Side-chain replacements in a nanobody designed against a DUF302 protein

The surface covered by the nanobody (VHH) on its target, a DUF302 domain-containing protein from Methylovirgula sp. 4M-Z18, comprised a helix bearing aspartates, an exposed β-strand and parts of neighbouring helices. All structures were modelled, and the effects on binding were estimated from them without experimental testing.

Target sequence: MTREIAMPFDGVIDAVSDALATKGFEIIASIDVQALMKNRVGAVIKPHTVLFACNPHLVWRALQIEGKVGPLLPINVIVREKQGEYIEIAIADPVSNECDIDDIRLRNVATGVRRLLEEVLNQLCPEETPHT

Starting nanobody: QVQLVESGGGSVQAGGSLRLSCAASGSISIFDSMGWYRQAPGKQRELVAAIKSTGRTNYADFVKGRFTISRDNAKNTVYLQMNSLKPEDTAVYYCKATESYGPYIKIFEYYWGQGTQVTVSS

Folding the sequences together gives this model.
């Protein structure tokens, strides 16, 4: 699930974090990939951050069903600068990442998480309203 | 060890005001974020407002300008001014603080207060 936005990179990190919070997600960890590449291999890349998020309430529901979190912890949110000042926001789809969702209750939790993440993306980058 | 202590809760009539305070102790650094969540009986805990160390604020849609969050970094204290209170605002209000560790690989820790009751009578 991917969107592009024209604003400063640090402003996008703040906006993504705020939008996630309004939907019950917490950021539990992050990696500054730009700094990591410079430090570990001496490579110079454009700004690139991975945010590791979860919705603790929905993770708890998943644990009650199967006793493991699967693709709901963490939810990977990638924020990276592309060409110019365009920033890409990419969020892992928890339904696509669950190869064998046999339990309807777990599939419903994962679908609910996906819906909330779509709302986050739409809050950050609203789709153009079609003319009817 | 980080401890958060809320104060300022109580009972008011609809249209009234309350000011919540939350003082933090036991942290060596300024929290990345401080804020307020609420939980009504039988409902999930939900964000009310948050404020970053930079002063950037985030409000839930239901606040609609009625509440104002602020912080005093020198006192490690966060405040919530609640105006035009409605019966729907009746809940336990929890203080939350966020602390991070590491320069480019960061881990985030979340701390919660014990909660303070807010009751709004019609």
């Amino acid at each position: 699930m991917t969107r592009e936005i024209a604003m400063p990179f640090d402003g996008v990190i703040d906006a993504v974090s705020d939008a996630l919070a309004t939907k019950g997600f917490e950021i539990i960890a992050s990696i500054d990939v730009q700094a990591l590449m410079k430090n570990r291999v001496g490579a110079v890349i454009k700004p690139h951050t991975v945010l590791f998020a979860c919705n603790p309430h929905l993770v708890w529901r998943a644990l009650q069903i199967e006793g493991k979190v699967g693709p709901l912890l963490p939810i990977n949110v990638i924020v990276r600068e592309k060409q110019g000042e365009y920033i890409e926001i990419a969020i892992a789809d928890p339904v696509s990442n669950e190869c064998d969702i046999d339990d309807i209750r777990l599939r419903n939790v994962a679908t609910g998480v996906r819906r909330l993440l779509e709302e986050v993306l739409n809050q950050l980058c609203p789709e153009e309203t079609p003319h009817t | 060890q980080v401890q958060l202590v809320e104060s300022g809760g109580g009972s008011v009539q609809a249209g009234g005001s309350l000011r919540l305070s939350c003082a933090a102790s036991g942290s060596i650094s300024i929290f990345d974020s401080m804020g307020w969540y609420r939980q009504a009986p039988g409902k999930q805990r939900e964000l009310v407002a948050a404020i970053k160390s930079t002063g950037r604020t985030n409000y839930a849609d239901f606040v609609k300008g009625r509440f104002t969050i602020s912080r005093d970094n020198a006192k490690n204290t966060v405040y919530l001014q609640m105006n035009s209170l409605k019966p729907e605002d009746t809940a336990v209000y929890y203080c939350k603080a966020t602390e991070s560790y590491g320069p480019y690989i960061k881990i985030f820790e979340y701390y919660w207060g014990q909660g303070t009751q807010v009751t709004v009578s019609s």

Residues were numbered sequentially along each chain, not by an antibody scheme. Initially, the binder's CDR3 loop paired backbone to backbone with the target strand from Glu26 to Asp32, while CDR2 faced target Asp14 and Asp18. Binder framework residues Gln44 and Leu47 met target His57 and the Ala21–Thr22 pair, respectively. Each candidate was derived from the best design so far, the incumbent.

Candidate 1. The binder received threonine in place of Lys52, lysine in place of both Asn58 and Tyr104, and methionine in place of Ile107. Judged against the incumbent, these replacements conferred greatly diminished predicted binding and were discarded. No reliable complex was obtained. Losing the salt bridge from Lys52 to target Asp14, or the packing of Tyr104 against target Ala35, Leu36 and Asn39, may have contributed, but the effects could not be separated.

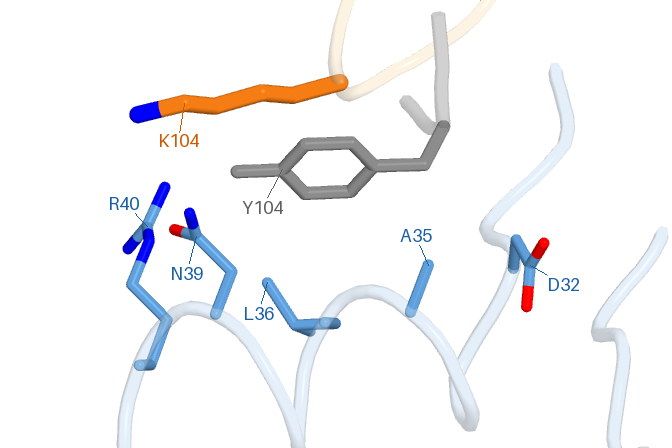
Lysine (new side chain, orange) in place of binder Tyr104 (old side chain, gray), laid onto the earlier design's pose, with target Asp32, Ala35, Leu36, Asn39 and Arg40 (blue). The close-ups each come from a single predicted structure, whose polar contacts are dashed; the text counts only contacts that most of the models share.

Candidate 2. The variant with arginine in place of Lys52 and glutamine in place of Tyr104 was expected to bind more strongly than the incumbent and succeeded it. Arg52 kept the salt bridge to target Asp14, packed against that residue and also bridged to Asp18. Gln104 retained the backbone hydrogen bond to target Asp32 but lost the Leu36 contact and the hydrogen bond to Asn39. Arginine's broad guanidinium group plausibly suited the paired aspartates, although neither replacement was tested alone.

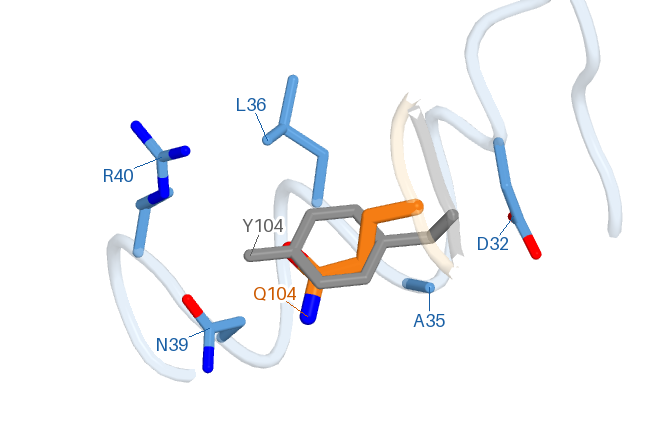
Glutamine in place of binder Tyr104, with target Asp32, Ala35, Leu36 and Asn39.

Candidate 3. With tyrosine in place of Gln104 and valine in place of Ile105, the complex was predicted to form about as readily, and the incumbent stood. Tyr104 recovered the hydrogen bond to target Asn39, and the smaller Val105 rested on target Ile31 as isoleucine had. Both positions appeared to allow some latitude.

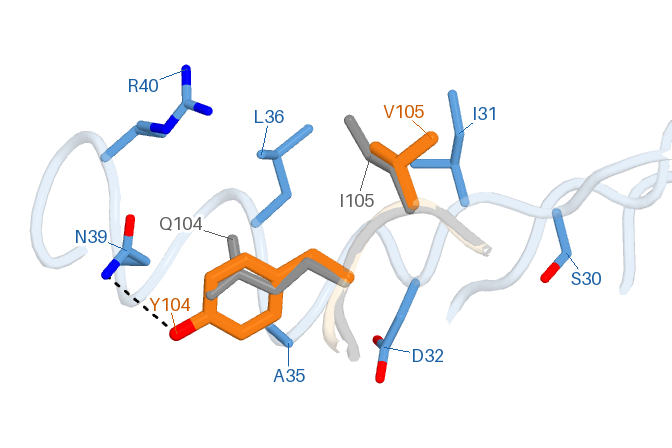
Tyrosine and valine in place of binder Gln104 and Ile105, with target Ile31, Asp32, Ala35 and Asn39.

Candidate 4. According to the model, tyrosine in place of Gln104 together with asparagine in place of Tyr110 likely had little effect on binding, and the pair was not adopted. Tyr104 added contact with target Leu36 and a hydrogen bond to Asn39. Asn110 hydrogen-bonded to target Glu26, whereas Tyr110 had lain against Glu26 and Ile27 and bonded to the Ile27 backbone. Gains and losses may have cancelled.

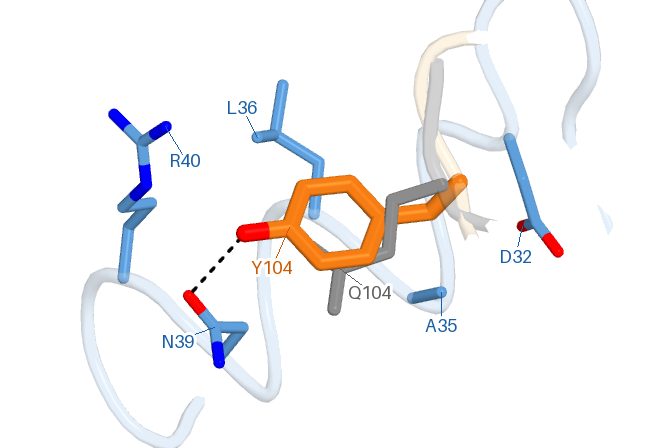
Tyrosine in place of binder Gln104, with target Ala35, Leu36 and Asn39.

Candidate 5. As a result of serine in place of Ile30 in CDR1, predicted affinity increased, and this candidate became the incumbent. Neither side chain contacted the target consistently, and binder Tyr110 ceased to pack against target Ile27. The contacts did not explain the gain.

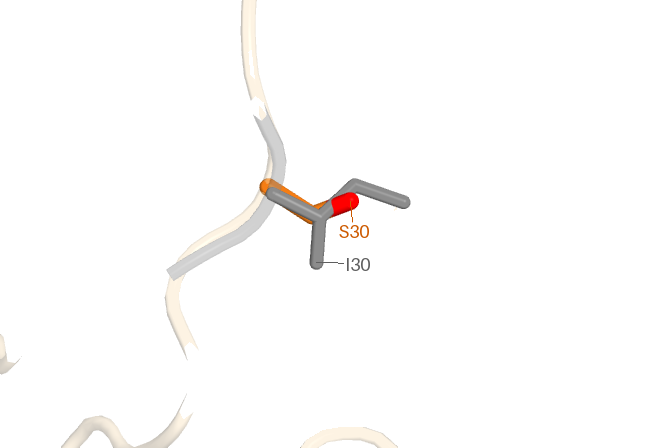
Serine in place of binder Ile30, with no target residue close enough to be drawn.

Candidate 6. The replacements were methionine in place of Arg52, leucine in place of both Asn58 and Ile107, and threonine in place of Ile105. In comparison to the incumbent, this binder showed a large loss of computed affinity and was dropped. Its position on the target was uncertain. The nonpolar CDR2 side chains could not reproduce the salt bridges of Arg52, and threonine was presumably a poorer partner for target Ile31, but no single cause was established.

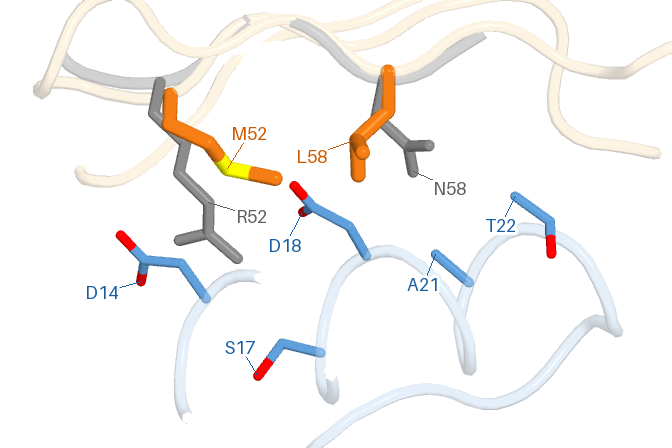
Methionine and leucine in place of binder Arg52 and Asn58, laid onto the earlier design's pose, with target Asp14, Ser17 and Asp18.

Candidate 7. Isoleucine in place of Phe108 in CDR3 conferred diminished predicted binding relative to the incumbent, which was retained. Ile108 preserved the backbone hydrogen bond to target Ile28 and the contacts with Ile28 and Ala29, but no longer reached Ile27. Binder Gln104 gained contact with target Leu36. An aromatic ring probably covered this hydrophobic stretch of strand better than a shorter, branched side chain.

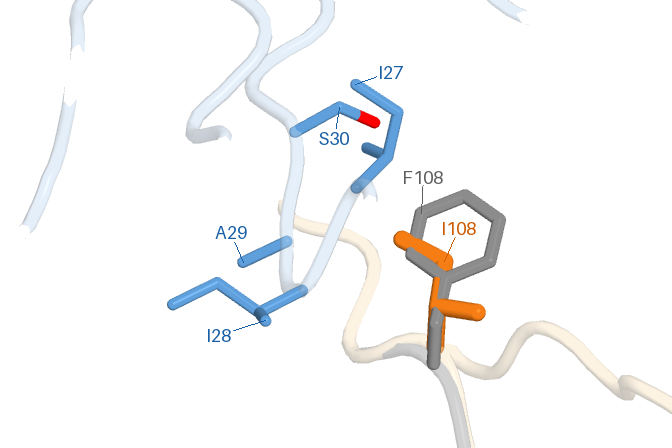
Isoleucine in place of binder Phe108, with target Ile27, Ile28, Ala29 and Ser30.

Candidate 8. The variant with tyrosine in place of Arg56 in CDR2 was expected to bind far more weakly than the incumbent and was set aside. Tyr56 still lay against target Asp14, but the salt bridge to Asp18 disappeared. Binder Asn58 also lost its hydrogen bond to the Asp18 backbone, and binder Gln44 its packing against target His57. Bulk apparently could not substitute for positive charge on this helix.

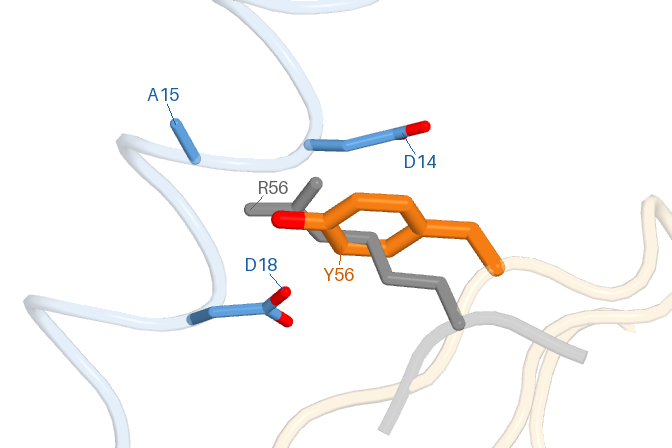
Tyrosine in place of binder Arg56, with target Asp14, Ala15 and Asp18.

Candidate 9. With asparagine in place of Arg52, the complex was predicted to form less readily, so arginine stayed. Arg52 had bridged target Asp14 and Asp18, whereas the short, neutral Asn52 made no persistent contact. Binder Arg56 acquired a salt bridge to Asp14, which may have cushioned the loss.

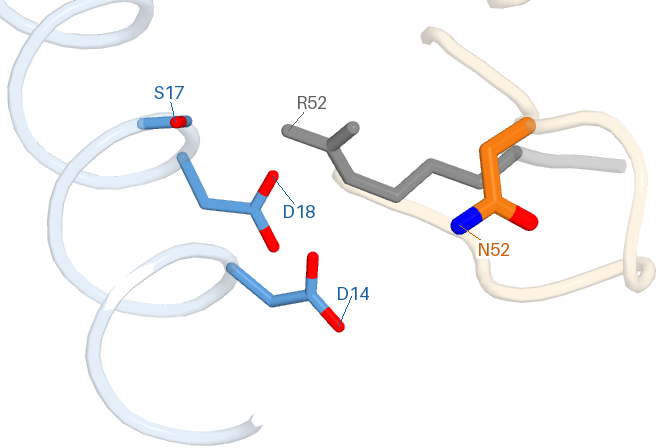
Asparagine in place of binder Arg52, with target Asp14, Ser17 and Asp18.

Candidate 10. In the model, isoleucine in place of Phe108 combined with aspartate in place of Tyr110 likely diminished binding severely, leaving the incumbent unchanged. No dependable binding geometry emerged. Ile108 alone had cost less, which suggested an added penalty from Asp110. It removed the ring that had rested on target Glu26 and presumably put a like charge nearby.

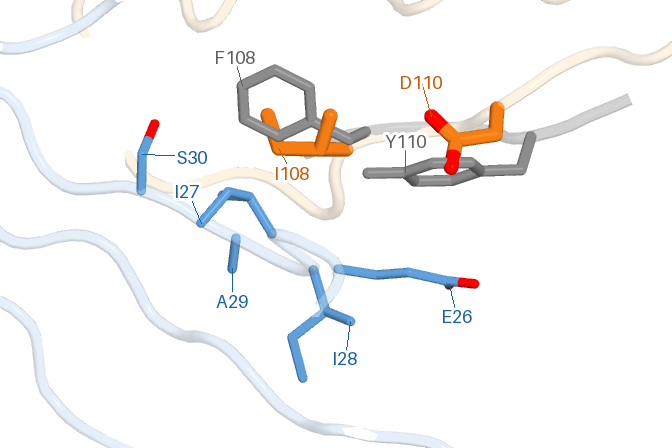
Isoleucine and aspartate in place of binder Phe108 and Tyr110, with target Glu26, Ile27, Ile28 and Ala29.

Candidate 11. CDR3 received valine in place of Thr98, glycine in place of Pro103, and tyrosine in place of both Gln104 and Phe108. As a result, computed affinity increased, and all four were carried forward. Tyr108 kept the contacts of phenylalanine and added a hydrogen bond to target Ser30. Tyr104 gained packing against target Leu36 and hydrogen bonds to Asn39 and Arg40. Position 98 had no lasting contact before or after, and Gly103 lost proline's marginal contact with target Asp32. The tyrosines offered a plausible explanation, but neither was isolated, and earlier combinations restoring Tyr104 had been neutral.

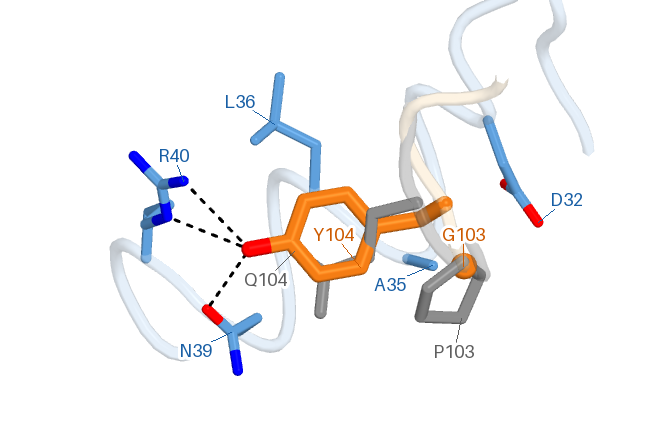
Tyrosine and glycine in place of binder Gln104 and Pro103, with target Asp32, Leu36, Asn39 and Arg40.

Candidate 12. This binder carried alanine in place of Ser100, serine in place of Tyr101, valine in place of Ile105 and asparagine in place of Tyr110. Compared with the incumbent, it showed a gain in predicted affinity and took its place. Positions 100 and 101 made no stable contact in either form, and Val105 maintained the packing against target Ile31. Asn110 traded tyrosine's contacts with target Glu26 and Ile27 for a hydrogen bond to Glu26, and binder Lys96 regained the salt bridge to Glu26 seen in the starting design. Better polar pairing there may have helped, although Val105 and Asn110 had each appeared in neutral candidates.

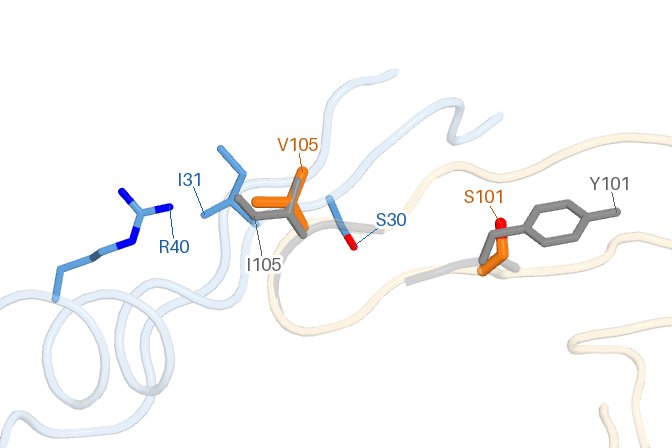
Valine and serine in place of binder Ile105 and Tyr101, with target Ser30, Ile31 and Arg40.

Candidate 13. The replacements were histidine in place of Arg56, aspartate in place of Asn58, glutamate in place of Lys96 and valine in place of Tyr104. Judged against the incumbent, they conferred much weaker modelled binding and were rejected. His56 lacked the salt bridge to target Asp18, Asp58 brought a negative charge close to that aspartate, and Glu96 no longer engaged target Glu26. Val104 lost the interactions with target Asn39 and Arg40. Binder Leu47 also left target Ala21 and Thr22, and binder Asn110 lost its hydrogen bond. Charge mismatch with the acidic surface was a probable contributor.

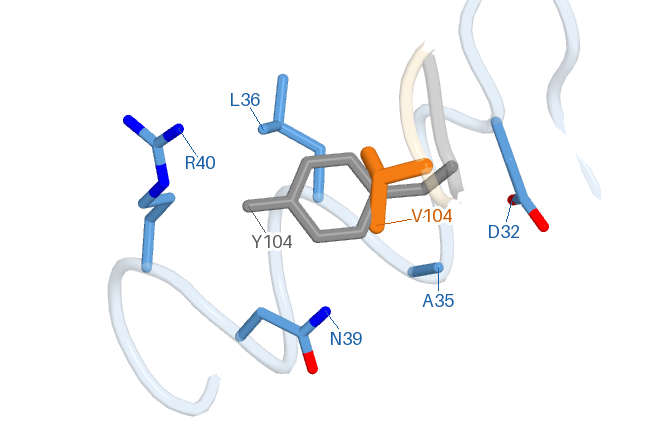
Valine in place of binder Tyr104, with target Ala35, Leu36, Asn39 and Arg40.

Candidate 14. The variant with phenylalanine in place of Arg56 was expected to show far weaker binding than the incumbent and was not kept. Phe56 touched target Asp14 but lost the Ala15 contact and the Asp18 salt bridge. Farther away, binder Gln44 and Leu47 stopped packing against target His57 and Ala21, respectively, and the bridge from binder Lys96 to target Glu26 broke. As with tyrosine, a neutral ring seemed unable to do arginine's work.

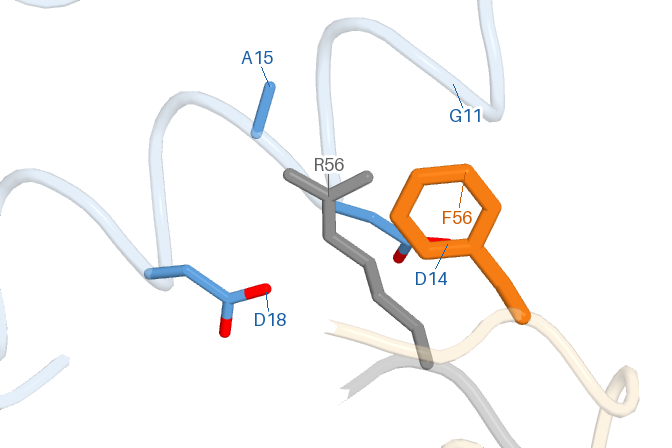
Phenylalanine in place of binder Arg56, with target Gly11, Asp14, Ala15 and Asp18.

Candidate 15. With proline in place of both Arg56 and Lys106, the complex was predicted to form much less readily, and the incumbent remained. The variant could not be placed reliably on the target. Lys106 had formed a backbone hydrogen bond with target Ser30, and proline, which lacks an amide hydrogen, generally disrupts such strand pairing. Removing the charge of Arg56 might, however, have been sufficient by itself.

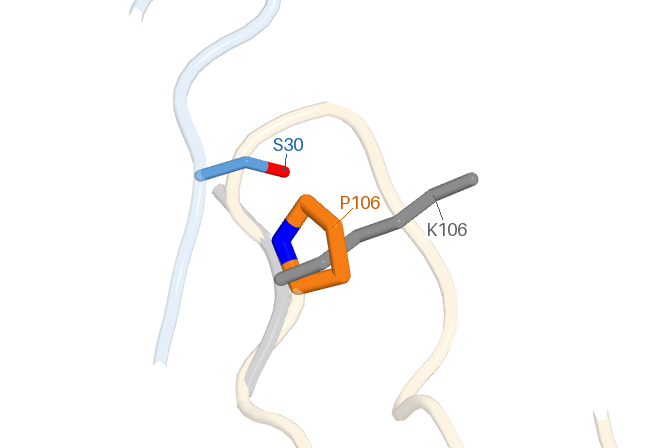
Proline in place of binder Lys106, laid onto the earlier design's pose, with target Ser30.

Candidate 12 was the best design overall, with a confidently modelled interface and predicted binding far better than that of the starting nanobody.

Final nanobody: QVQLVESGGGSVQAGGSLRLSCAASGSISSFDSMGWYRQAPGKQRELVAAIRSTGRTNYADFVKGRFTISRDNAKNTVYLQMNSLKPEDTAVYYCKAVEASGGYVKIYENYWGQGTQVTVSS

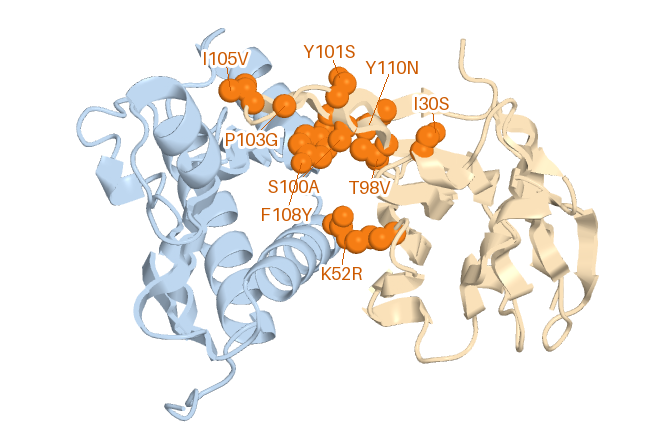
The whole final complex, with the target pale blue, the binder pale orange and side chains differing from the start as orange spheres.

The predictions most clearly favored arginine at binder positions 52 and 56, opposite target Asp14 and Asp18, with Asn58 retained alongside. Along the target strand, they favored backbone pairing through binder positions 104, 106 and 108, an aromatic ring at 108 over target Ile27 to Ala29, and isoleucine or valine at 105 against target Ile31. Tyrosines at 104 and 108, and binder Lys96 and Asn110 beside target Glu26, belonged to the preferred design but were supported only in combination. The predictions disfavored neutral side chains at 52 and especially 56, and loss of the ring at 108. On the weaker evidence of combined replacements, they also disfavored acidic residues at 58, 96 or 110 and proline within the paired strand.